# Mutating a nanobody against a DUF4926 protein

The surface this nanobody covered, on a DUF4926 domain-containing protein from Nostocales, consisted of largely hydrophobic strands, a neighbouring helix and a few polar loop residues.

Target sequence: MTPNENNNSTPIEKDDLVGLNRDIDENLKEGLVGKVEECDQDGFEVKFPLPGDKDLSAKLPREDIDFLVGTKQLENENKS

Starting nanobody: QVQLVESGGGLVQPGGSLRLSCVDSRSSSRLGNYNWYRQAPGKERELVAALFLVGRPTYADSVKGRFTISRDNAKNTVYLQMRDLKPEDTAVYYCNLIDYRDMKASPWGQGTQVTVSS

This is the structural model for those sequences.
């Protein structure tokens, strides 16, 4: 399901990999990669899994994240 | 399944250097984040450095300018180069991999002990 976005370049969908393009807080730094869990009118719920069974989730606006890998490409890369 | 092995720790004097290694013995390559953590006695495990698919690596403030994370794709090895070591860097150091396929972290290994003492 794809929410309404600001119609920028690359639409971001559930299960895409995205990267933070700026520091958000002490734990969410520029360059961190996460997976989109939900998309809605208020932004993207992104899960940033960490070691030790810890996860960080944040609701982020489109401007804080960059598209990295789509779900289809990710499945192909990991299966070869 | 992912199995990472840390090595390169040891006893070093303040101001010294060590390079830690993180090797995946079961696989030659994976799409994922590599991270180094450390745990000093009686403290919580803390993130020290992270290497991502894109963008610049990140570092804990306490190690910025002294530690460098890097990857050698030919050897399937991630390194943590530590310079200007201080007693507060004494800890067991752990690496892990977060696999982008399922976004799950690799299990913790035994780690490698770094001891900085005069």
């Amino acid at each position: 399901m794809t929410p309404n976005e600001n119609n920028n370049s690359t639409p971001i969908e559930k299960d895409d990999l995205v990267g933070l393009n700026r520091d958000i807080d002490e734990n969410l730094k520029e360059g961190l990669v996460g997976k989109v869990e939900e998309c809605d009118q208020d932004g993207f719920e992104v899960k940033f899994p960490l070691p030790g069974d810890k996860d960080l989730s944040a609701k982020l606006p489109r401007e804080d994240i960059d598209f990295l890998v789509g779900t289809k490409q990710l499945e192909n890369e990991n299966k070869s | 399944q992912v199995q990472l092995v840390e090595s390169g720790g040891g006893l070093v004097q303040p101001g010294g250097s060590l390079r830690l290694s993180c090797v995946d013995s079961r696989s030659s390559s994976r799409l994922g984040n590599y991270n180094w953590y450390r745990q000093a006695p009686g403290k919580e495990r803390e993130l020290v450095a992270a290497l991502f698919l894109v963008g610049r690596p990140t570092y804990a403030d306490s190690v910025k300018g002294r530690f460098t994370i890097s990857r050698d794709n030919a050897k399937n090895t991630v390194y943590l180069q530590m310079r200007d070591l201080k007693p507060e860097d004494t800890a067991v150091y752990y690496c892990n991999l977060i696999d982008y396929r399922d976004m799950k972290a690799s299990p913790w290994g035994q780690g490698t002990q770094v001891t900085v003492s005069s």

All structures and mutational effects described here came from computational predictions, not measurements. Each variant was compared with the parent sequence, meaning the best design up to that point.

## L31I and M103Y

Predicted affinity fell with L31I in CDR1 and M103Y in CDR3. The first moved a side-chain branch closer to the backbone, and the second replaced a flexible chain with an aromatic ring. Neither the starting nanobody nor this variant could be placed reliably on the target, so contacts offered no explanation.

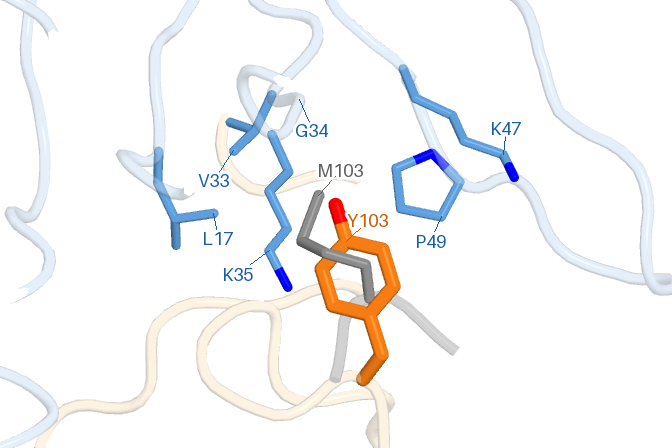
M103Y near target L17, K35 and P49, with the old side chain gray, the new one orange and target residues blue. In every panel, a dashed line is a polar contact in that particular model; some don't hold up in repeat predictions, and the text doesn't count them.

## I98F and A105L

Two CDR3 enlargements, I98F and A105L, left predicted binding essentially unchanged. Unlike its parent, the variant had a defined pose, with F98 against target V33 and P49, and L105 against target P51. These hydrophobic pairings brought no clear advantage and were not kept.

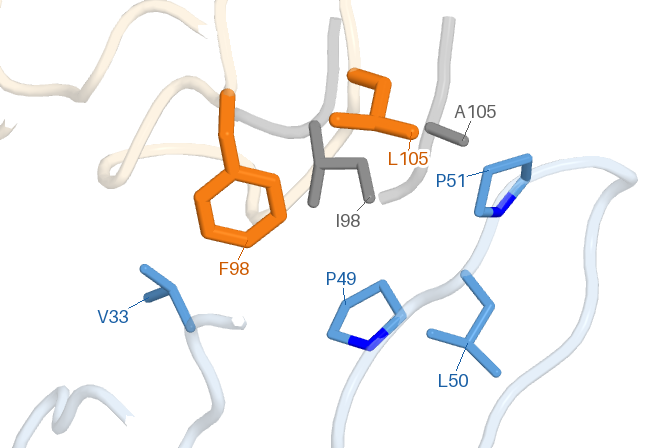
I98F and A105L with target V33, P49, L50 and P51.

## Y100D and A105T

Together, Y100D and A105T were expected to hurt binding. CDR3 traded an aromatic ring for a negative charge and gained a small hydroxyl side chain. Without a dependable pose, the cause stayed unclear.

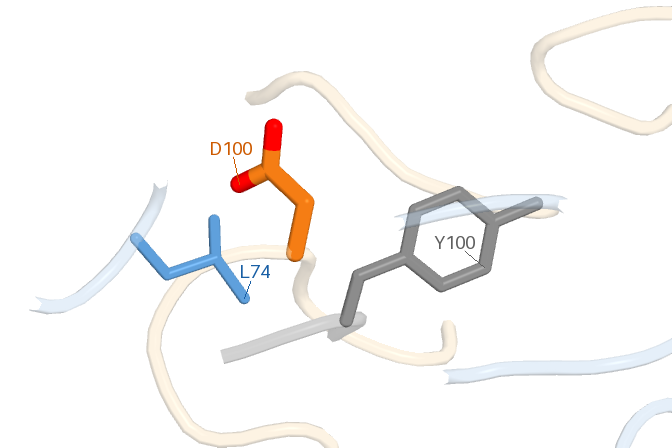
Y100D near target L74, with the old binder laid onto the new pose.

## L31Y and Y100Q

L31Y with Y100Q made no real difference to predicted affinity. An aromatic ring was added to CDR1 and another removed from CDR3, but the nanobody's placement remained uncertain.

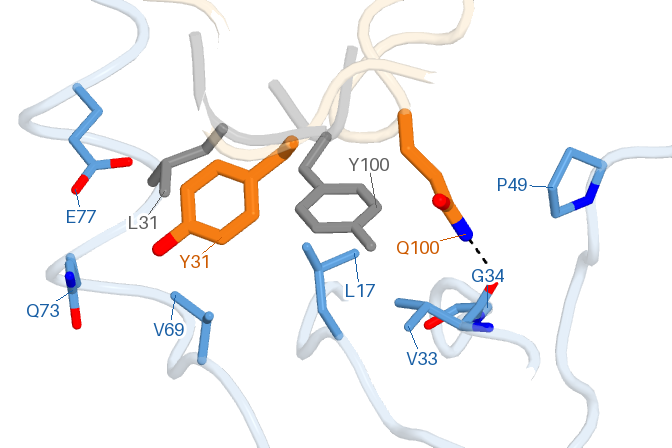
L31Y and Y100Q with target residues including L17, V33, V69 and E77.

## L31K and V54L

Predicted binding held level after L31K in CDR1 and V54L in CDR2. A pose emerged in which K31 lay against target E77, formed a salt bridge with it, and hydrogen-bonded to its backbone and to target S80. Binder L54 only grazed target Q73. The cost of desolvating lysine may have offset its new bonds, and the parent was retained.

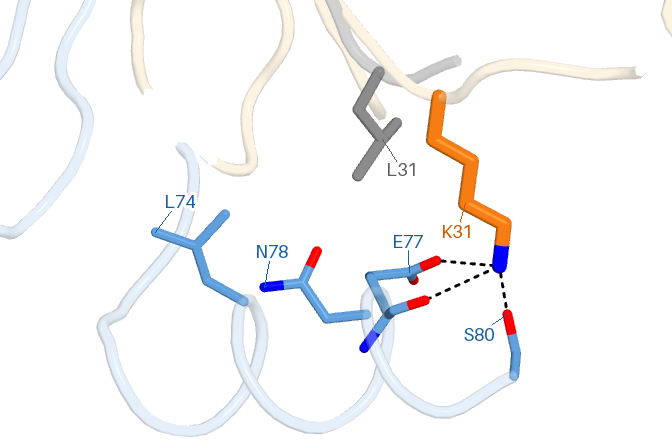
L31K beside target L74, E77, N78 and S80.

## D99Q and M103D

D99Q and M103D reduced predicted binding. They shifted a negative charge along CDR3 and removed a hydrophobic methionine, but no trustworthy pose showed which change mattered.

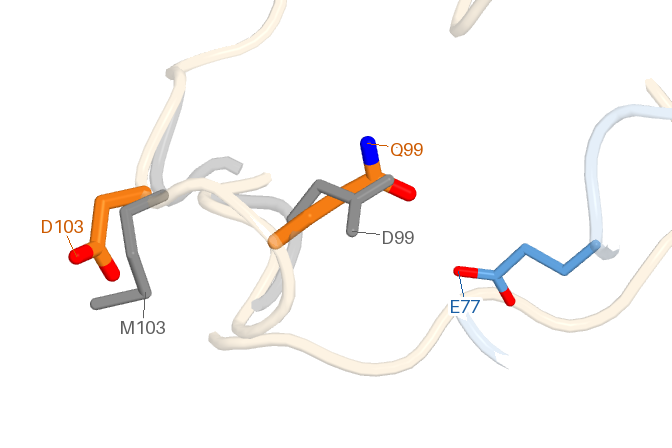
D99Q and M103D near target E77, with the old binder superimposed on the new pose.

## L53V and I98E

With L53V and I98E, predicted affinity stayed about the same. Shortening a CDR2 side chain and adding an acid to CDR3 left the pose unresolved. The starting nanobody remained the parent sequence.

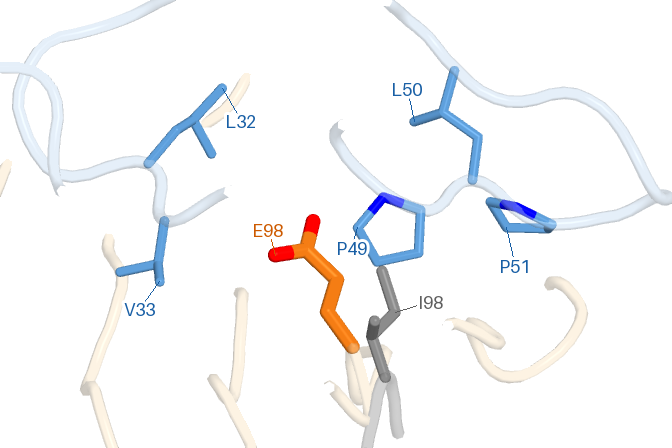
I98E with target L32, V33, P49, L50 and P51.

## V54P and Y100T

Predicted affinity rose with V54P in CDR2 and Y100T in CDR3, and both were carried forward. The previously unsettled nanobody now had T100 against target L74, hydrogen-bonding to target N78 through both backbone and side chain. Threonine's methyl and hydroxyl plausibly suited this partly polar helix. Binder P54 made no consistent contact, though it may have stiffened its loop. This variant alone could not divide the credit.

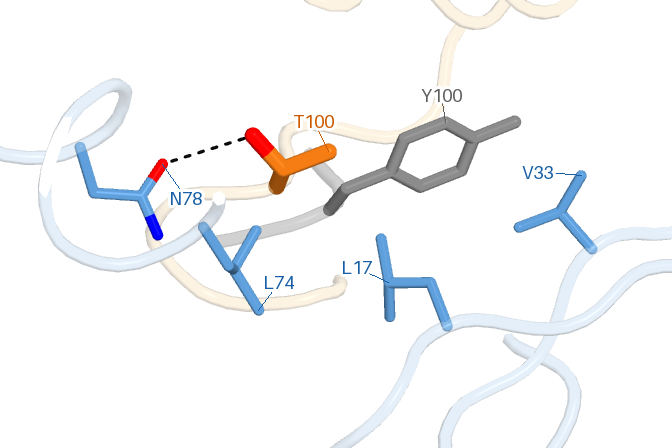
Y100T among target L17, V33, L74 and N78.

## F52N and L53P

The CDR2 mutations F52N and L53P improved predicted binding and entered the parent sequence. F52 had touched target L17, V33, L68 and V69, whereas N52 kept only L68. P53 reached target V69, where L53 had lacked a stable partner.

Elsewhere, P54 gained target L68 and M103 gained target G34, while T100 lost target L74. A less bulky, more rigid CDR2 may have seated better, although neither mutation was tested alone.

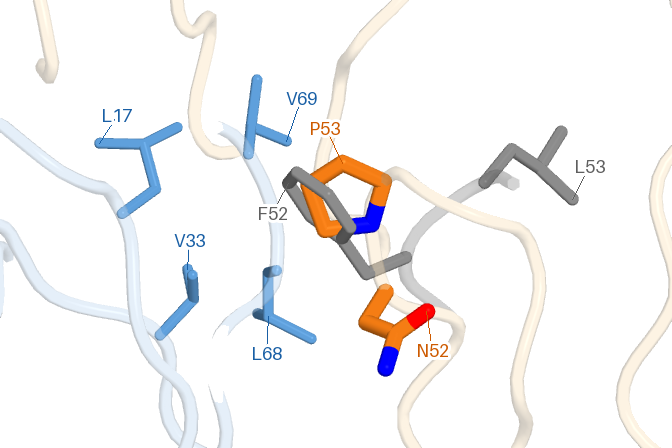
F52N and L53P with target L17, V33, L68 and V69.

## N33F

On its own, N33F in CDR1 raised predicted affinity and was kept. Asparagine had touched only target V33, while phenylalanine also covered target L17, probably a better match for these hydrophobic strand residues.

Binder N52 now met target V33 and hydrogen-bonded to the backbone of target G31, and T100 exchanged target L17 for L74. The gain came despite R30 losing its salt bridge to target E77 and P53 leaving target V69.

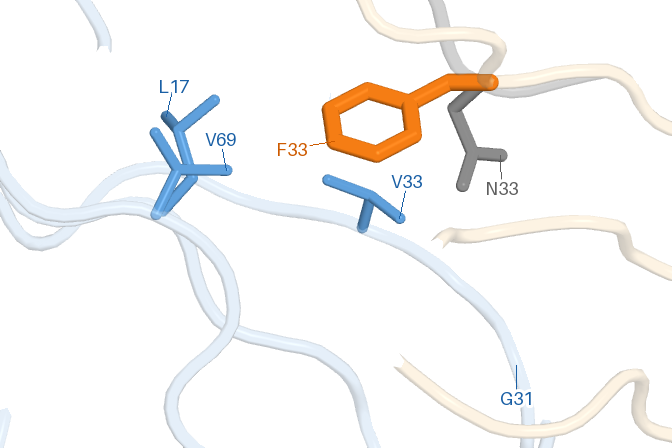
N33F beside target L17, G31, V33 and V69.

## N52V and P54V

Predicted affinity fell sharply with N52V and P54V. Valine's side chain could not keep the hydrogen bond to target G31, and V52 also left target V33, merely brushing L68. Position 54 gave up target L68 for glancing contacts with Q73 and E77. Binder L31, A50 and T58 lost contacts too, suggesting a wider disturbance.

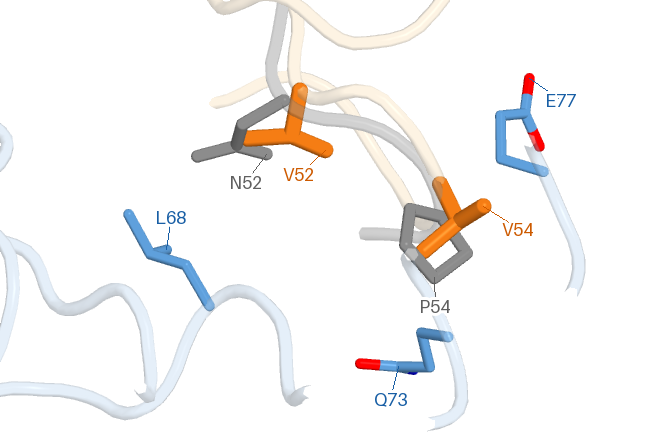
N52V and P54V near target L68, Q73 and E77, with the old binder overlaid on the new pose.

## P54V and T100Y

Restoring two original residues through P54V and T100Y greatly reduced predicted binding. In the parent, P54 had rested on target L68 and T100 had engaged target L74 and N78. Without them, no reliable pose remained, so one or both probably helped position the nanobody.

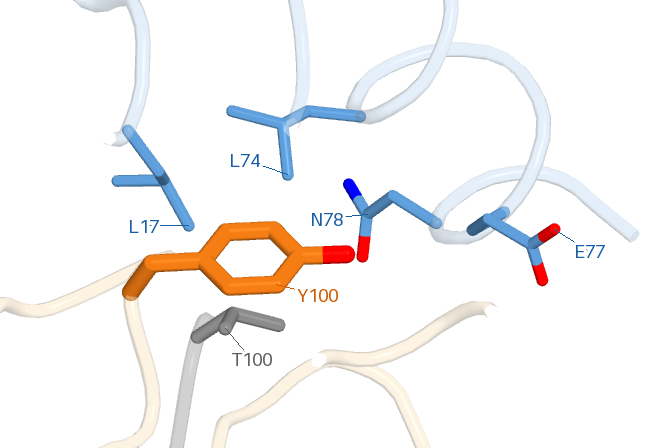
T100Y with target L17, L74, E77 and N78.

## T100Y

T100Y alone was expected to hurt binding. The ring lay against target L17, V69 and L74, but the hydrogen bonds to target N78 disappeared, and binder L31 lost target V69. Extra hydrophobic contact apparently could not replace threonine's polar fit. The drop was smaller than with P54V included, implying that P54 also contributed.

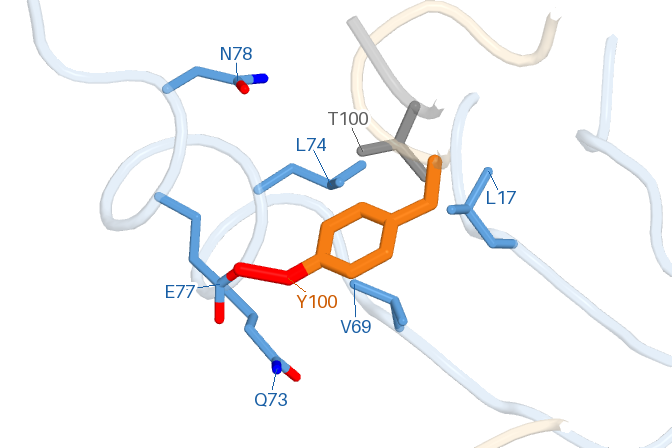
T100Y among target residues including L17, V69, L74 and N78.

## R30L

Predicted binding was about the same with R30L in CDR1, which was not adopted. Arginine's hydrogen bond to the backbone of target S80 gave way to faint contacts with target E77 and N78, suggesting that the bond mattered little.

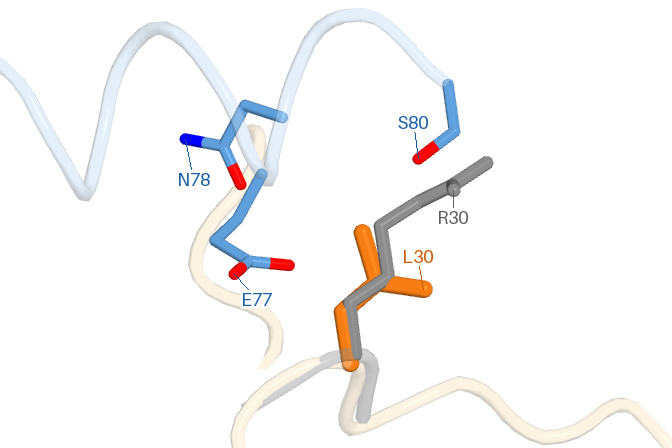
R30L near target E77, N78 and S80.

## N52V and T100Y

Combining N52V with T100Y lowered predicted affinity steeply. V52 rested on target L68 and Y100 hydrogen-bonded to target E77, but the bonds to target G31 and N78 were gone, and binder P54 lost target L68. Since T100Y alone cost less, N52 appeared valuable in its own right.

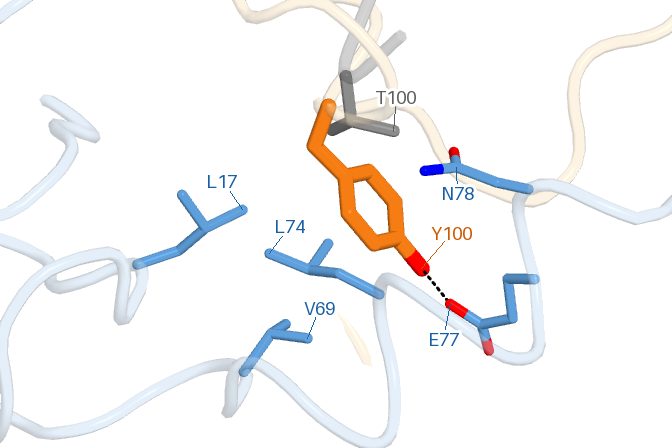
T100Y with target L17, V69, L74, E77 and N78.

## T100Y and K104T

A large fall in predicted affinity followed T100Y and K104T in CDR3. Y100 again bonded to target E77 instead of N78. The short, neutral T104 lost lysine's salt bridge to target D53 and found no steady replacement, which plausibly explained the penalty beyond T100Y alone. Binder R101 and A105 also lost contact with target N78 and P49, respectively.

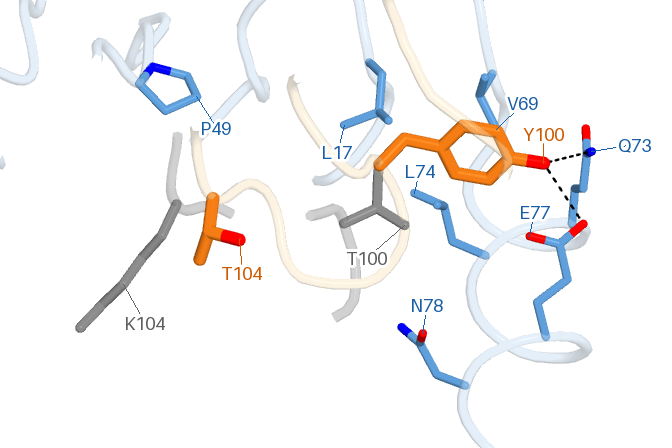
T100Y and K104T with target residues including P49, L74, E77 and N78.

## F33N and S106R

Predicted binding was strongly reduced by F33N in CDR1 and S106R in CDR3. N33 kept target V33 but lost L17, and binder T100 slipped off target L74. Position 106 only skimmed target P51 with either side chain. Given the earlier N33F result, losing the ring likely contributed, though a cost from arginine could not be excluded.

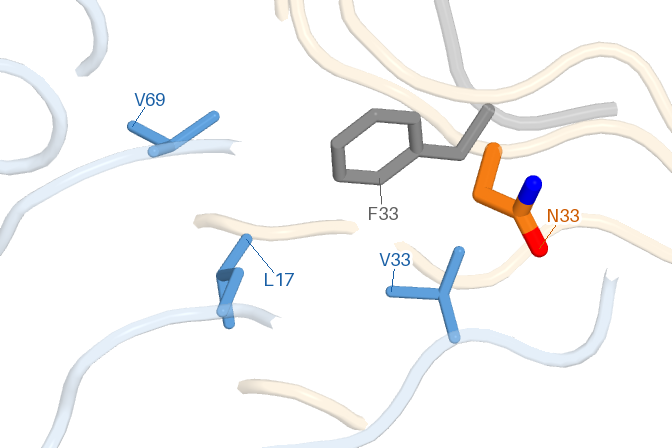
F33N beside target L17, V33 and V69.

## What this target wants from a binder

The best design carried N33F, F52N, L53P, V54P and Y100T. Its predicted binding was far better than that of the starting nanobody, with a confidently modelled interface.

Final sequence: QVQLVESGGGLVQPGGSLRLSCVDSRSSSRLGFYNWYRQAPGKERELVAALNPPGRPTYADSVKGRFTISRDNAKNTVYLQMRDLKPEDTAVYYCNLIDTRDMKASPWGQGTQVTVSS

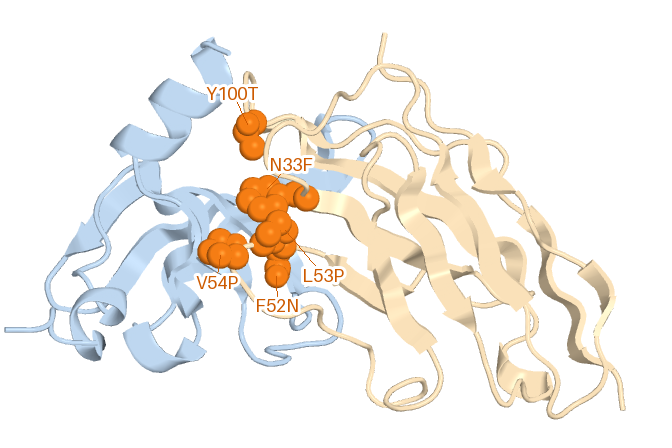
The final complex, with the target pale blue, the binder pale orange and mutated side chains as orange spheres.

Over the strands, the predictions favored an aromatic residue at binder position 33 to cover target L17 and V33, and asparagine at 52 to bond with the backbone of target G31. They also favored proline at 54 against target L68, while the contribution of binder P53 was never isolated. At the helix, they preferred a small, polar threonine at 100 for target L74 and N78.

The favored design also kept K104 opposite target D53, with hydrophobic I98, M103 and A105 around target P49. Binder position 30 tolerated leucine. The predictions argued against tyrosine at 100, especially alongside valine at 52 or 54 or loss of the charge at 104.